# An antibody Fv against a histidine kinase

A tryptophan on a helix, flanked by phenylalanines and close to a glutamate-rich stretch, marks this site on a histidine kinase from Alphaproteobacteria. Every structure and binding outcome here is computed, with nothing measured.

Target: MYVTVHIVEDDFGVSDALSILVEGMGHEAVVYPDAESFFEGEPPVSGDLVIVDLGLPGVSGAQVVRWLGEFRDPPKVIVISGQPGNRLREMLSGINPFAFLRKPLSEEELAPYL

Starting design: VH: EVQLVQSGAEVKKPGSSVKVSCKASGYYFSEAFMHWVRQAPGQGLEWIGEILVGVGYVKYNQKFKDRATLTVDKSTSTAYMELSSLRSEDTAVYYCARILFQEDPRRLDVWGQGTLVTVSS VL: DIQMTQSPSSVSASVGDRVTITCKASQSIGNYLAWYQQKPGKSPKLLIYKGGNLASGVPSRFSDSGSGTDFTLTISSLQPEDFATYFCQQTSSSPFTFGGGTKVEIK

Computed backbone of the complex, before any changes:
């Protein structure tokens, strides 16, 4: 199944690596360096996946996840973070993503969601 | 059944402010962008700015950034555009229009009826 | 800001005529262009969005062509209800600027 994966990540090294993984798996990747760029970009359609880093500058990743969850037909949202576990629990308070994955990611970790 | 209903016409003096309301119904208000566009008499359309209702993210046309303020009240499903330091060249019909972020097409597919703001001494 | 130059500013045509309106962007906007129809005293009505997508309820005599910087709206056989002003808008990047408009008058 072909989908577009929308990657919201301010670290270009991480986003580039994710883009390579996603495209290597046969899907299209679109990268946004911040939430604001994502808001102005091509929106996800039904079946698309959104990967959101919690540690975004400006509008936070948590705000993005919360907002996407308010949609009539919410997209699947994977949250990513490099934060330690105790910090992570605090950051995930009040959001309910489709999945959570720690950075750095591998193809094996992403494959079940694609 | 999607509707955008705007507040009534206003007559303002130079230097004052105006706040136009746009009440939305028939869709998920928080999901959408609300855009504001104006049209001076006999002239074309000018984009003022946009607000992403669910986040409060606002982007302005640079021409208006120091005078325009876009806000929303989610509890009443109402968007507002305030324009300060009014001048005679601000006389125009002001429109709200929406784009649903997720739904294709990405377009200004629903417009309010317009609000005439007249700025005169 | 992306400047949208629309021409002609007005056109007089007869019912049944083919009418073309052009819109030029100051830089590439891909296919992110919308066309609107506005009748006197009314809000604009969306005709075409994101290049080639006809809005619901819009007659098939309306079409567009182009990508990048040069775009054309075509009305293949003008009808009496098509008397209006037409605007293009780039939807590629904010500010989402409009063309100056083209008034279509029935001869």
């Amino acid at each position: 199944m072909y989908v577009t994966v929308h990657i919201v990540e301010d670290d270009f090294g991480v986003s580039d690596a994710l883009s390579i993984l996603v495209e290597g798996m046969g899907h299209e990747a679109v990268v946004y360096p911040d939430a604001e760029s994502f808001f102005e970009g091509e929106p996800p359609v039904s079946g698309d996946l959104v990967i959101v880093d919690l540690g975004l500058p400006g509008v936070s990743g948590a705000q993005v996840v919360r907002w996407l969850g308010e949609f009539r037909d919410p997209p699947k949202v994977i949250v990513i973070s490099g934060q330690p576990g105790n910090r992570l629990r605090e950051m995930l308070s009040g959001i309910n993503p489709f999945a959570f994955l720690r950075k750095p990611l591998s193809e094996e970790e992403l494959a079940p969601y694609l | 059944e999607v509707q955008l209903v705007q507040s009534g016409a206003e007559v303002k003096k130079p230097g004052s402010s105006v706040k136009v309301s746009c009440k939305a119904s028939g869709y998920y208000f928080s999901e959408a962008f609300m855009h504001w566009v104006r049209q001076a008499p006999g002239q074309g359309l000018e984009w003022i700015g946009e607000i992403l209702v669910g986040v409060g993210y606002v982007k302005y046309n640079q021409k208006f950034k120091d005078r325009a303020t876009l806000t929303v009240d989610k509890s009443t499903s109402t968007a507002y555009m305030e324009l300060s330091s009014l001048r005679s060249e601000d006389t125009a019909v002001y429109y709200c229009a929406r784009i649903l972020f997720q739904e294709d097409p990405r377009r200004l597919d629903v417009w309010g009826q317009g609000t005439l703001v007249t700025v005169s001494s | 800001d992306i400047q949208m130059t629309q021409s002609p500013s007005s056109v007089s045509a007869s019912v049944g005529d083919r009418v073309t309106i052009t819109c030029k962007a100051s830089q590439s906007i891909g296919n992110y262009l919308a066309w609107y129809q506005q009748k006197p005293g009314k809000s604009p009505k969306l005709l075409i969005y994101k290049g080639g997508n006809l809005a619901s309820g819009v007659p098939s005599r309306f079409s567009d062509s182009g990508s990048g910087t040069d775009f054309t709206l075509t009305i293949s056989s003008l009808q009496p209800e098509d008397f209006a002003t037409y605007f293009c808008q780039q939807t590629s990047s904010s500010p989402f600027t409009f063309g100056g408009g083209t008034k279509v008058e029935i001869k």

Numbering runs sequentially along each chain. Binder residues are marked VH or VL, and unmarked residues are the target's. Initially, VH Leu52, Val55 and Phe101 all rest against the target's Trp67. Each step is compared with the baseline, the best design so far, and its replacements carry forward only where stated.

## VH E31R

Does VH E31R bind better or worse than the baseline? Far worse, by prediction. In CDR-H1, VH Glu31 lies against Phe71 and hydrogen-bonds to the Arg72 backbone. The variant cannot be placed reliably, but arginine's length and positive charge may fit poorly beside Arg72.

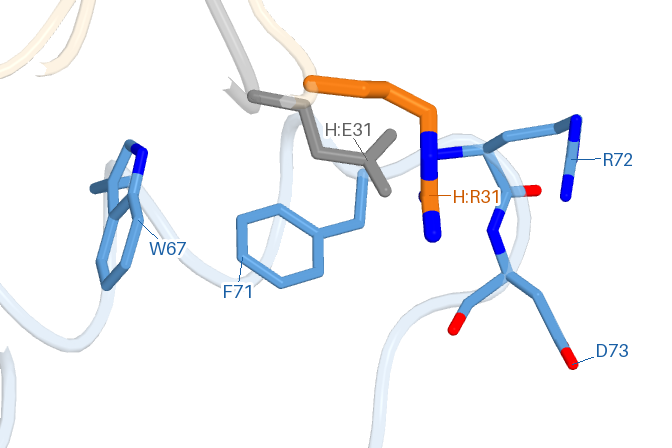
VH E31R overlaid on the baseline pose near Trp67, Phe71 and Arg72, with the old side chain gray, the new orange and target residues blue. Each close-up shows one of several predicted models, with close polar atoms joined by dashes; the description keeps to bonds found in a majority of the models.

## VH V55G

Does VH V55G tend to improve or spoil binding? It is predicted to spoil it. VH Val55, in CDR-H2, touches Phe39, Val59 and Trp67. No dependable pose emerges for glycine, which presumably leaves this hydrophobic patch uncovered.

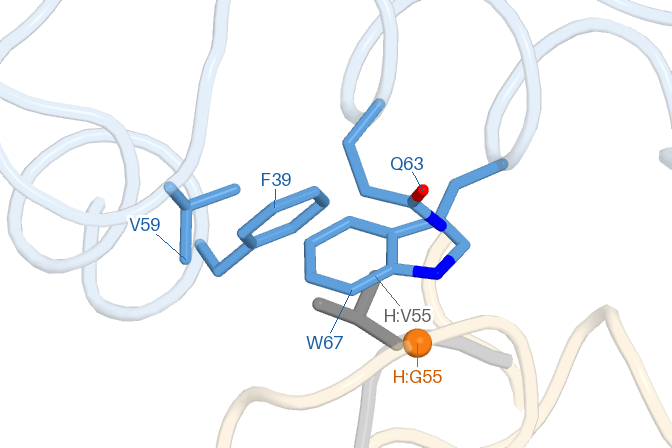
VH V55G beside Phe39, Val59 and Trp67.

## VH E50W/L52M with VL Y32K

Is VH E50W/L52M with VL Y32K predicted to bind more strongly? No, much more weakly. In the baseline, VH Glu50 sits near the like-charged Glu40, VH Leu52 contacts Phe39 and Trp67, and VL Tyr32 hydrogen-bonds to Glu42. The new arrangement is uncertain, and no single replacement can be blamed.

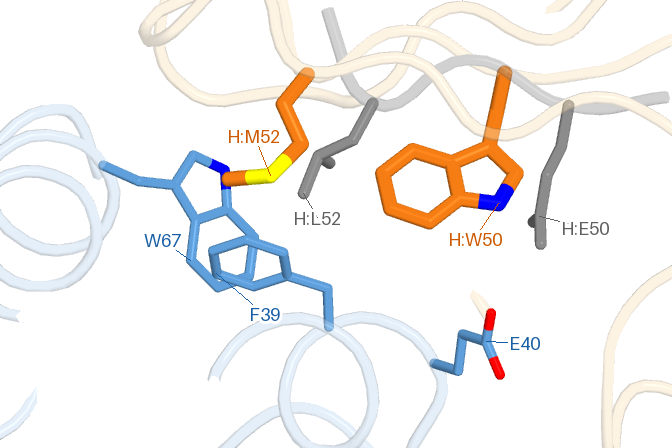
VH E50W/L52M near Phe39, Glu40 and Trp67.

## VH R106E

Should we expect VH R106E to boost binding? No, expect a steep decline. VH Arg106, in CDR-H3, has no steady contact here and the variant's placement is unclear, so contacts offer no explanation. Repulsion from the target's glutamates is one possibility.

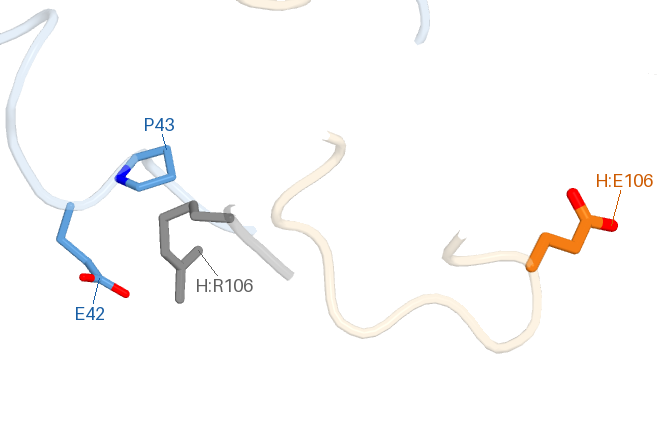
VH R106E overlaid on the baseline pose near Glu42 and Pro43.

## VH E103W

Is binding stronger or weaker with VH E103W? Predicted binding drops sharply. VH Glu103 has no consistent target partner, and the tryptophan variant gives no trustworthy pose. The added bulk might disturb CDR-H3, though the contacts cannot tell us.

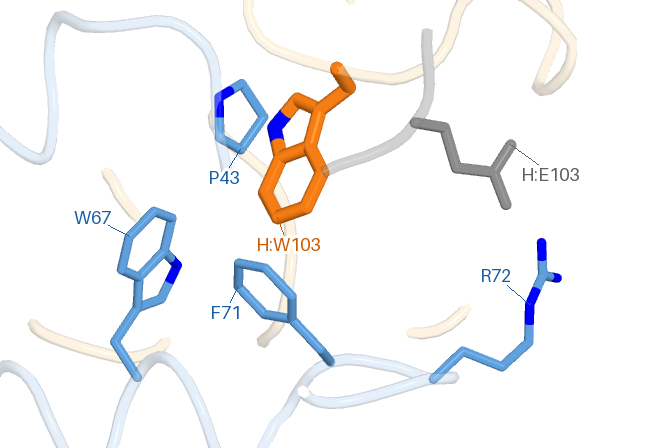
VH E103W near Pro43, Trp67 and Phe71.

## VH E31P

Does VH E31P help or harm binding? It does great harm in the model, leaving the pose unresolved. Proline constrains the backbone and lacks a polar tip, so it probably cannot reproduce the contacts of VH Glu31 with Phe71 and Arg72.

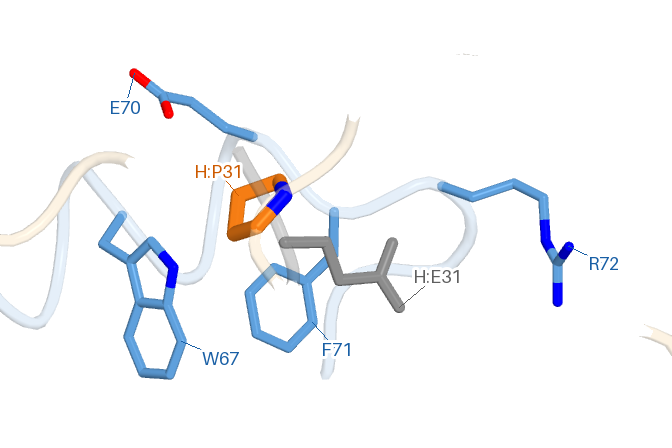
VH E31P overlaid on the baseline pose near Phe71 and Arg72.

## VH S30M/G54Y/K59R

Is VH S30M/G54Y/K59R predicted to bind more tightly? No, it appears far weaker. VH Ser30 makes a backbone hydrogen bond to Trp67, while VH Gly54 and VH Lys59 only graze Trp67 and Glu40, respectively. Tyrosine might crowd the helix, but an uncertain pose and simultaneous changes leave the cause open.

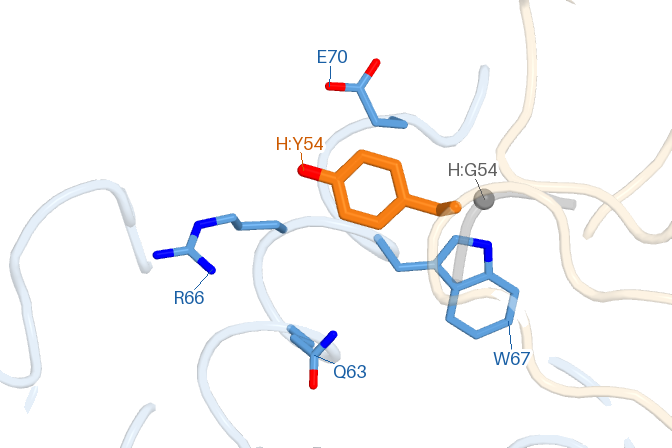
VH G54Y near Gln63, Arg66, Trp67 and Glu70.

## VH D104P

Should we expect a boost from VH D104P? Yes, a large one is predicted. VH Asp104 has no steady contact, whereas proline settles against Pro43. VH Arg106 now rests on Glu40 and hydrogen-bonds to the backbones of Phe39 and Glu40, although VH Tyr57 loses its hydrogen bond to Glu40. Reshaping CDR-H3, or removing a negative charge near an acidic surface, may explain the gain. This becomes the baseline.

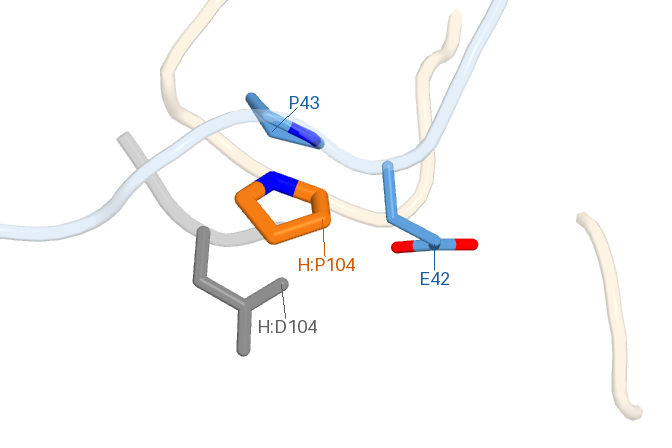
VH D104P beside Glu42 and Pro43.

## VH E31R alongside VH Pro104

Does VH E31R bind better or worse than this new baseline? Far worse, the model suggests. The glutamate's contact with Phe71 gives way to an undetermined pose, so the altered CDR-H3 does not appear to rescue arginine.

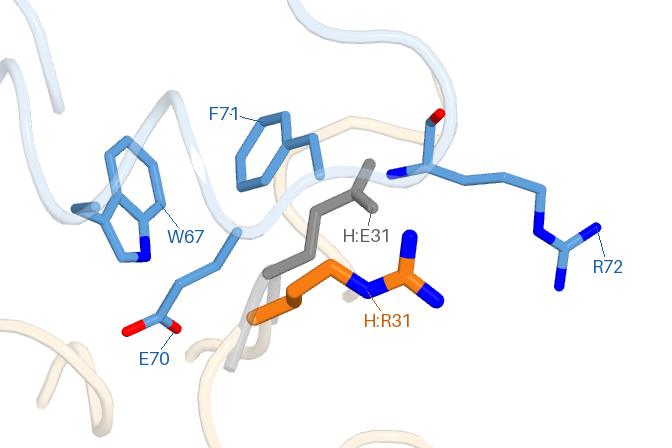
VH E31R near Glu70, Phe71 and Arg72.

## VH E31Q

Does VH E31Q improve or spoil binding? It seems to do neither in the prediction. Glutamine keeps the Phe71 contact and hydrogen-bonds to the Glu70 backbone, while VH Tyr57 regains its bond to Glu40. Negative charge therefore looks dispensable when size and polarity are preserved. The baseline keeps glutamate.

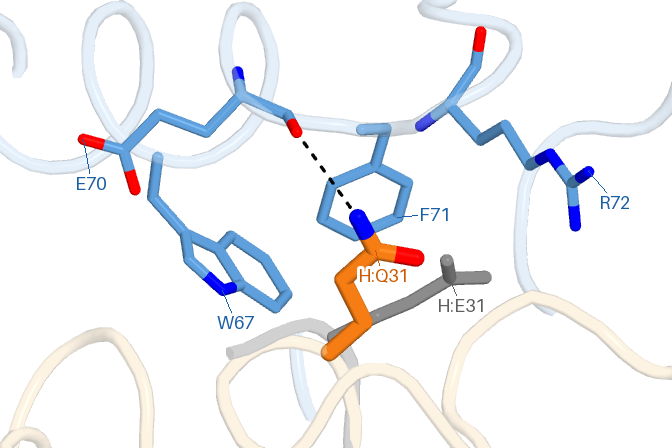
VH E31Q near Glu70 and Phe71.

## VH S30T

Is VH S30T predicted to bind more strongly? Yes, it appears so. Threonine keeps serine's backbone hydrogen bond to Trp67. Elsewhere, VH Tyr57 recovers its hydrogen bond to Glu40, and VH Arg106 loses a salt bridge to that residue. The branched side chain may steady CDR-H1, but the local contact does not explain the gain. VH Thr30 joins the baseline.

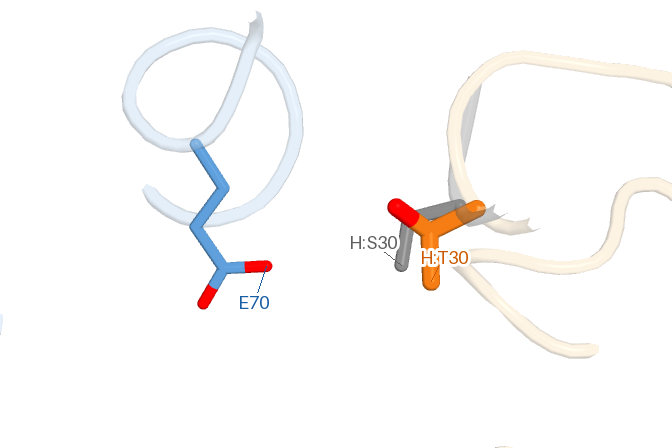
VH S30T near Glu70.

## VH E31Y

Should VH E31Y boost binding? No, expect a decline. Tyrosine retains the Phe71 and Arg72 contacts and adds a hydrogen bond to the Glu70 backbone. However, VH Gln102 and VH Arg106 lose their bonds to the backbones of Pro44 and Glu40, respectively. Accommodating the ring may shift CDR-H3.

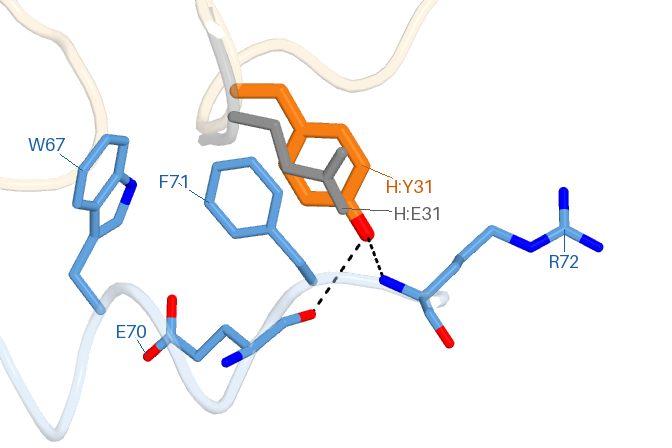
VH E31Y near Glu70, Phe71 and Arg72.

## VH E31D

Does VH E31D bind more or less tightly than the baseline? Less tightly, as modelled. Aspartate still touches Phe71 but loses the hydrogen bond to the Arg72 backbone. With charge unchanged, its shorter reach is the likely problem.

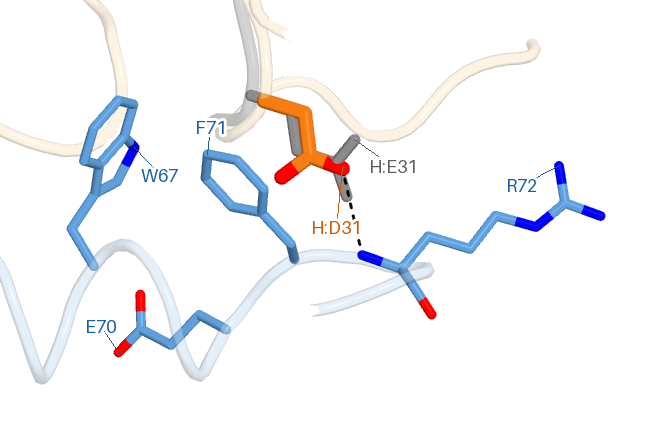
VH E31D near Phe71 and Arg72.

## VH Y28H/T30S/Y57A

Does VH Y28H/T30S/Y57A tend to improve or spoil binding? It is predicted to spoil it badly. VH His28 stays against Arg72 and adds a hydrogen bond, and VH Ser30 keeps the Trp67 bond. VH Ala57 still touches Phe39 but gives up tyrosine's contacts with Glu36 and Glu40, while VH Lys59 gains a salt bridge to Glu40. Losing that ring and undoing the helpful threonine may both contribute, though their shares are unknown.

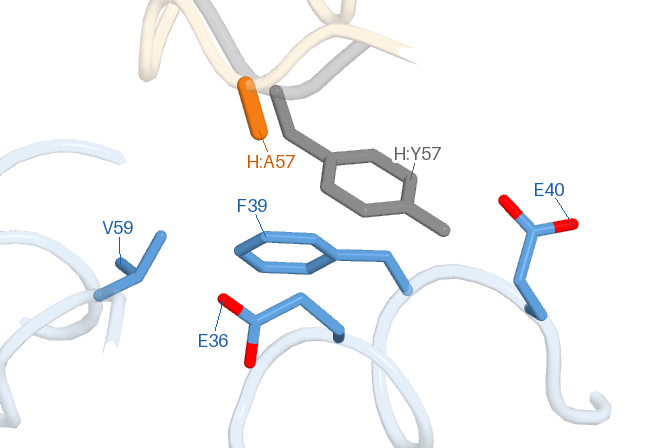
VH Y57A near Glu36, Phe39 and Glu40.

## VH Q102L/P104A with VL K50H

Is VH Q102L/P104A with VL K50H predicted to bind more strongly? Yes, and it becomes the baseline. VH Leu102 trades glutamine's hydrogen bond to the Pro44 backbone for nonpolar contact with Pro44, still touching Phe71. VH Ala104 only brushes Pro43 and Val45, and VL His50 loses lysine's salt bridge to Glu42.

Nearby, VH Val55 leaves Val59 and gains a backbone hydrogen bond to Gln63, VH Phe101 leaves Pro43 and Pro44, and VH Arg106 meets Pro43. Leucine plausibly suits this hydrophobic corner, but no replacement is tested alone.

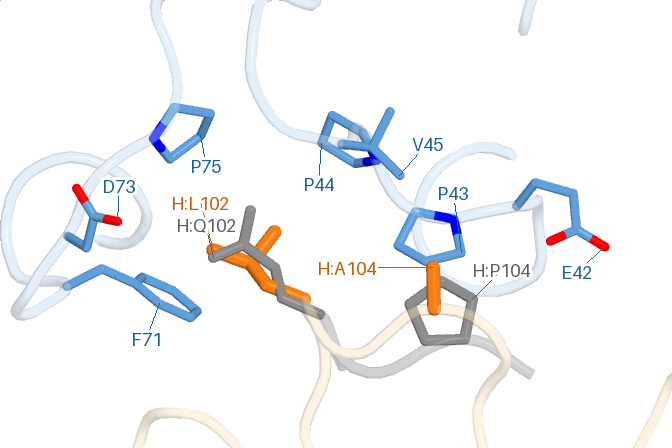
VH Q102L/P104A near Pro43, Pro44, Val45 and Phe71.

## What this target wants

The best design overall carries VH S30T/Q102L/D104A and VL K50H, and is predicted to bind far better than the start, with a confidently modelled interface.

Final design: VH: EVQLVQSGAEVKKPGSSVKVSCKASGYYFTEAFMHWVRQAPGQGLEWIGEILVGVGYVKYNQKFKDRATLTVDKSTSTAYMELSSLRSEDTAVYYCARILFLEAPRRLDVWGQGTLVTVSS VL: DIQMTQSPSSVSASVGDRVTITCKASQSIGNYLAWYQQKPGKSPKLLIYHGGNLASGVPSRFSDSGSGTDFTLTISSLQPEDFATYFCQQTSSSPFTFGGGTKVEIK

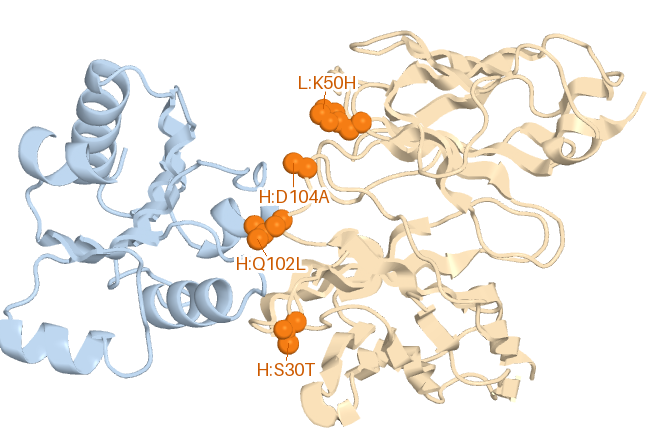
The whole final complex, with the target pale blue, the binder pale orange and side chains that differ from the start as orange spheres.

The predictions favor hydrophobic cover over Phe39, Trp67 and Phe71, supplied by VH Phe33, Leu52, Val55, Phe101 and Leu102. Tyrosines line the rim: VH Tyr28 meets Arg72, VH Tyr57 meets Glu36 and Glu40, and VL Tyr32 meets Glu42.

They also favor threonine at VH 30, a polar side chain of glutamate or glutamine length at VH 31, and arginine at VH 106, which bonds to the backbones of Phe39 and Gly41. At VH 104, proline outperforms aspartate, while alanine is supported only in combination.

They disfavor arginine, proline, tyrosine or aspartate at VH 31, glycine at VH 55, tryptophan at VH 103 and charge reversal at VH 106.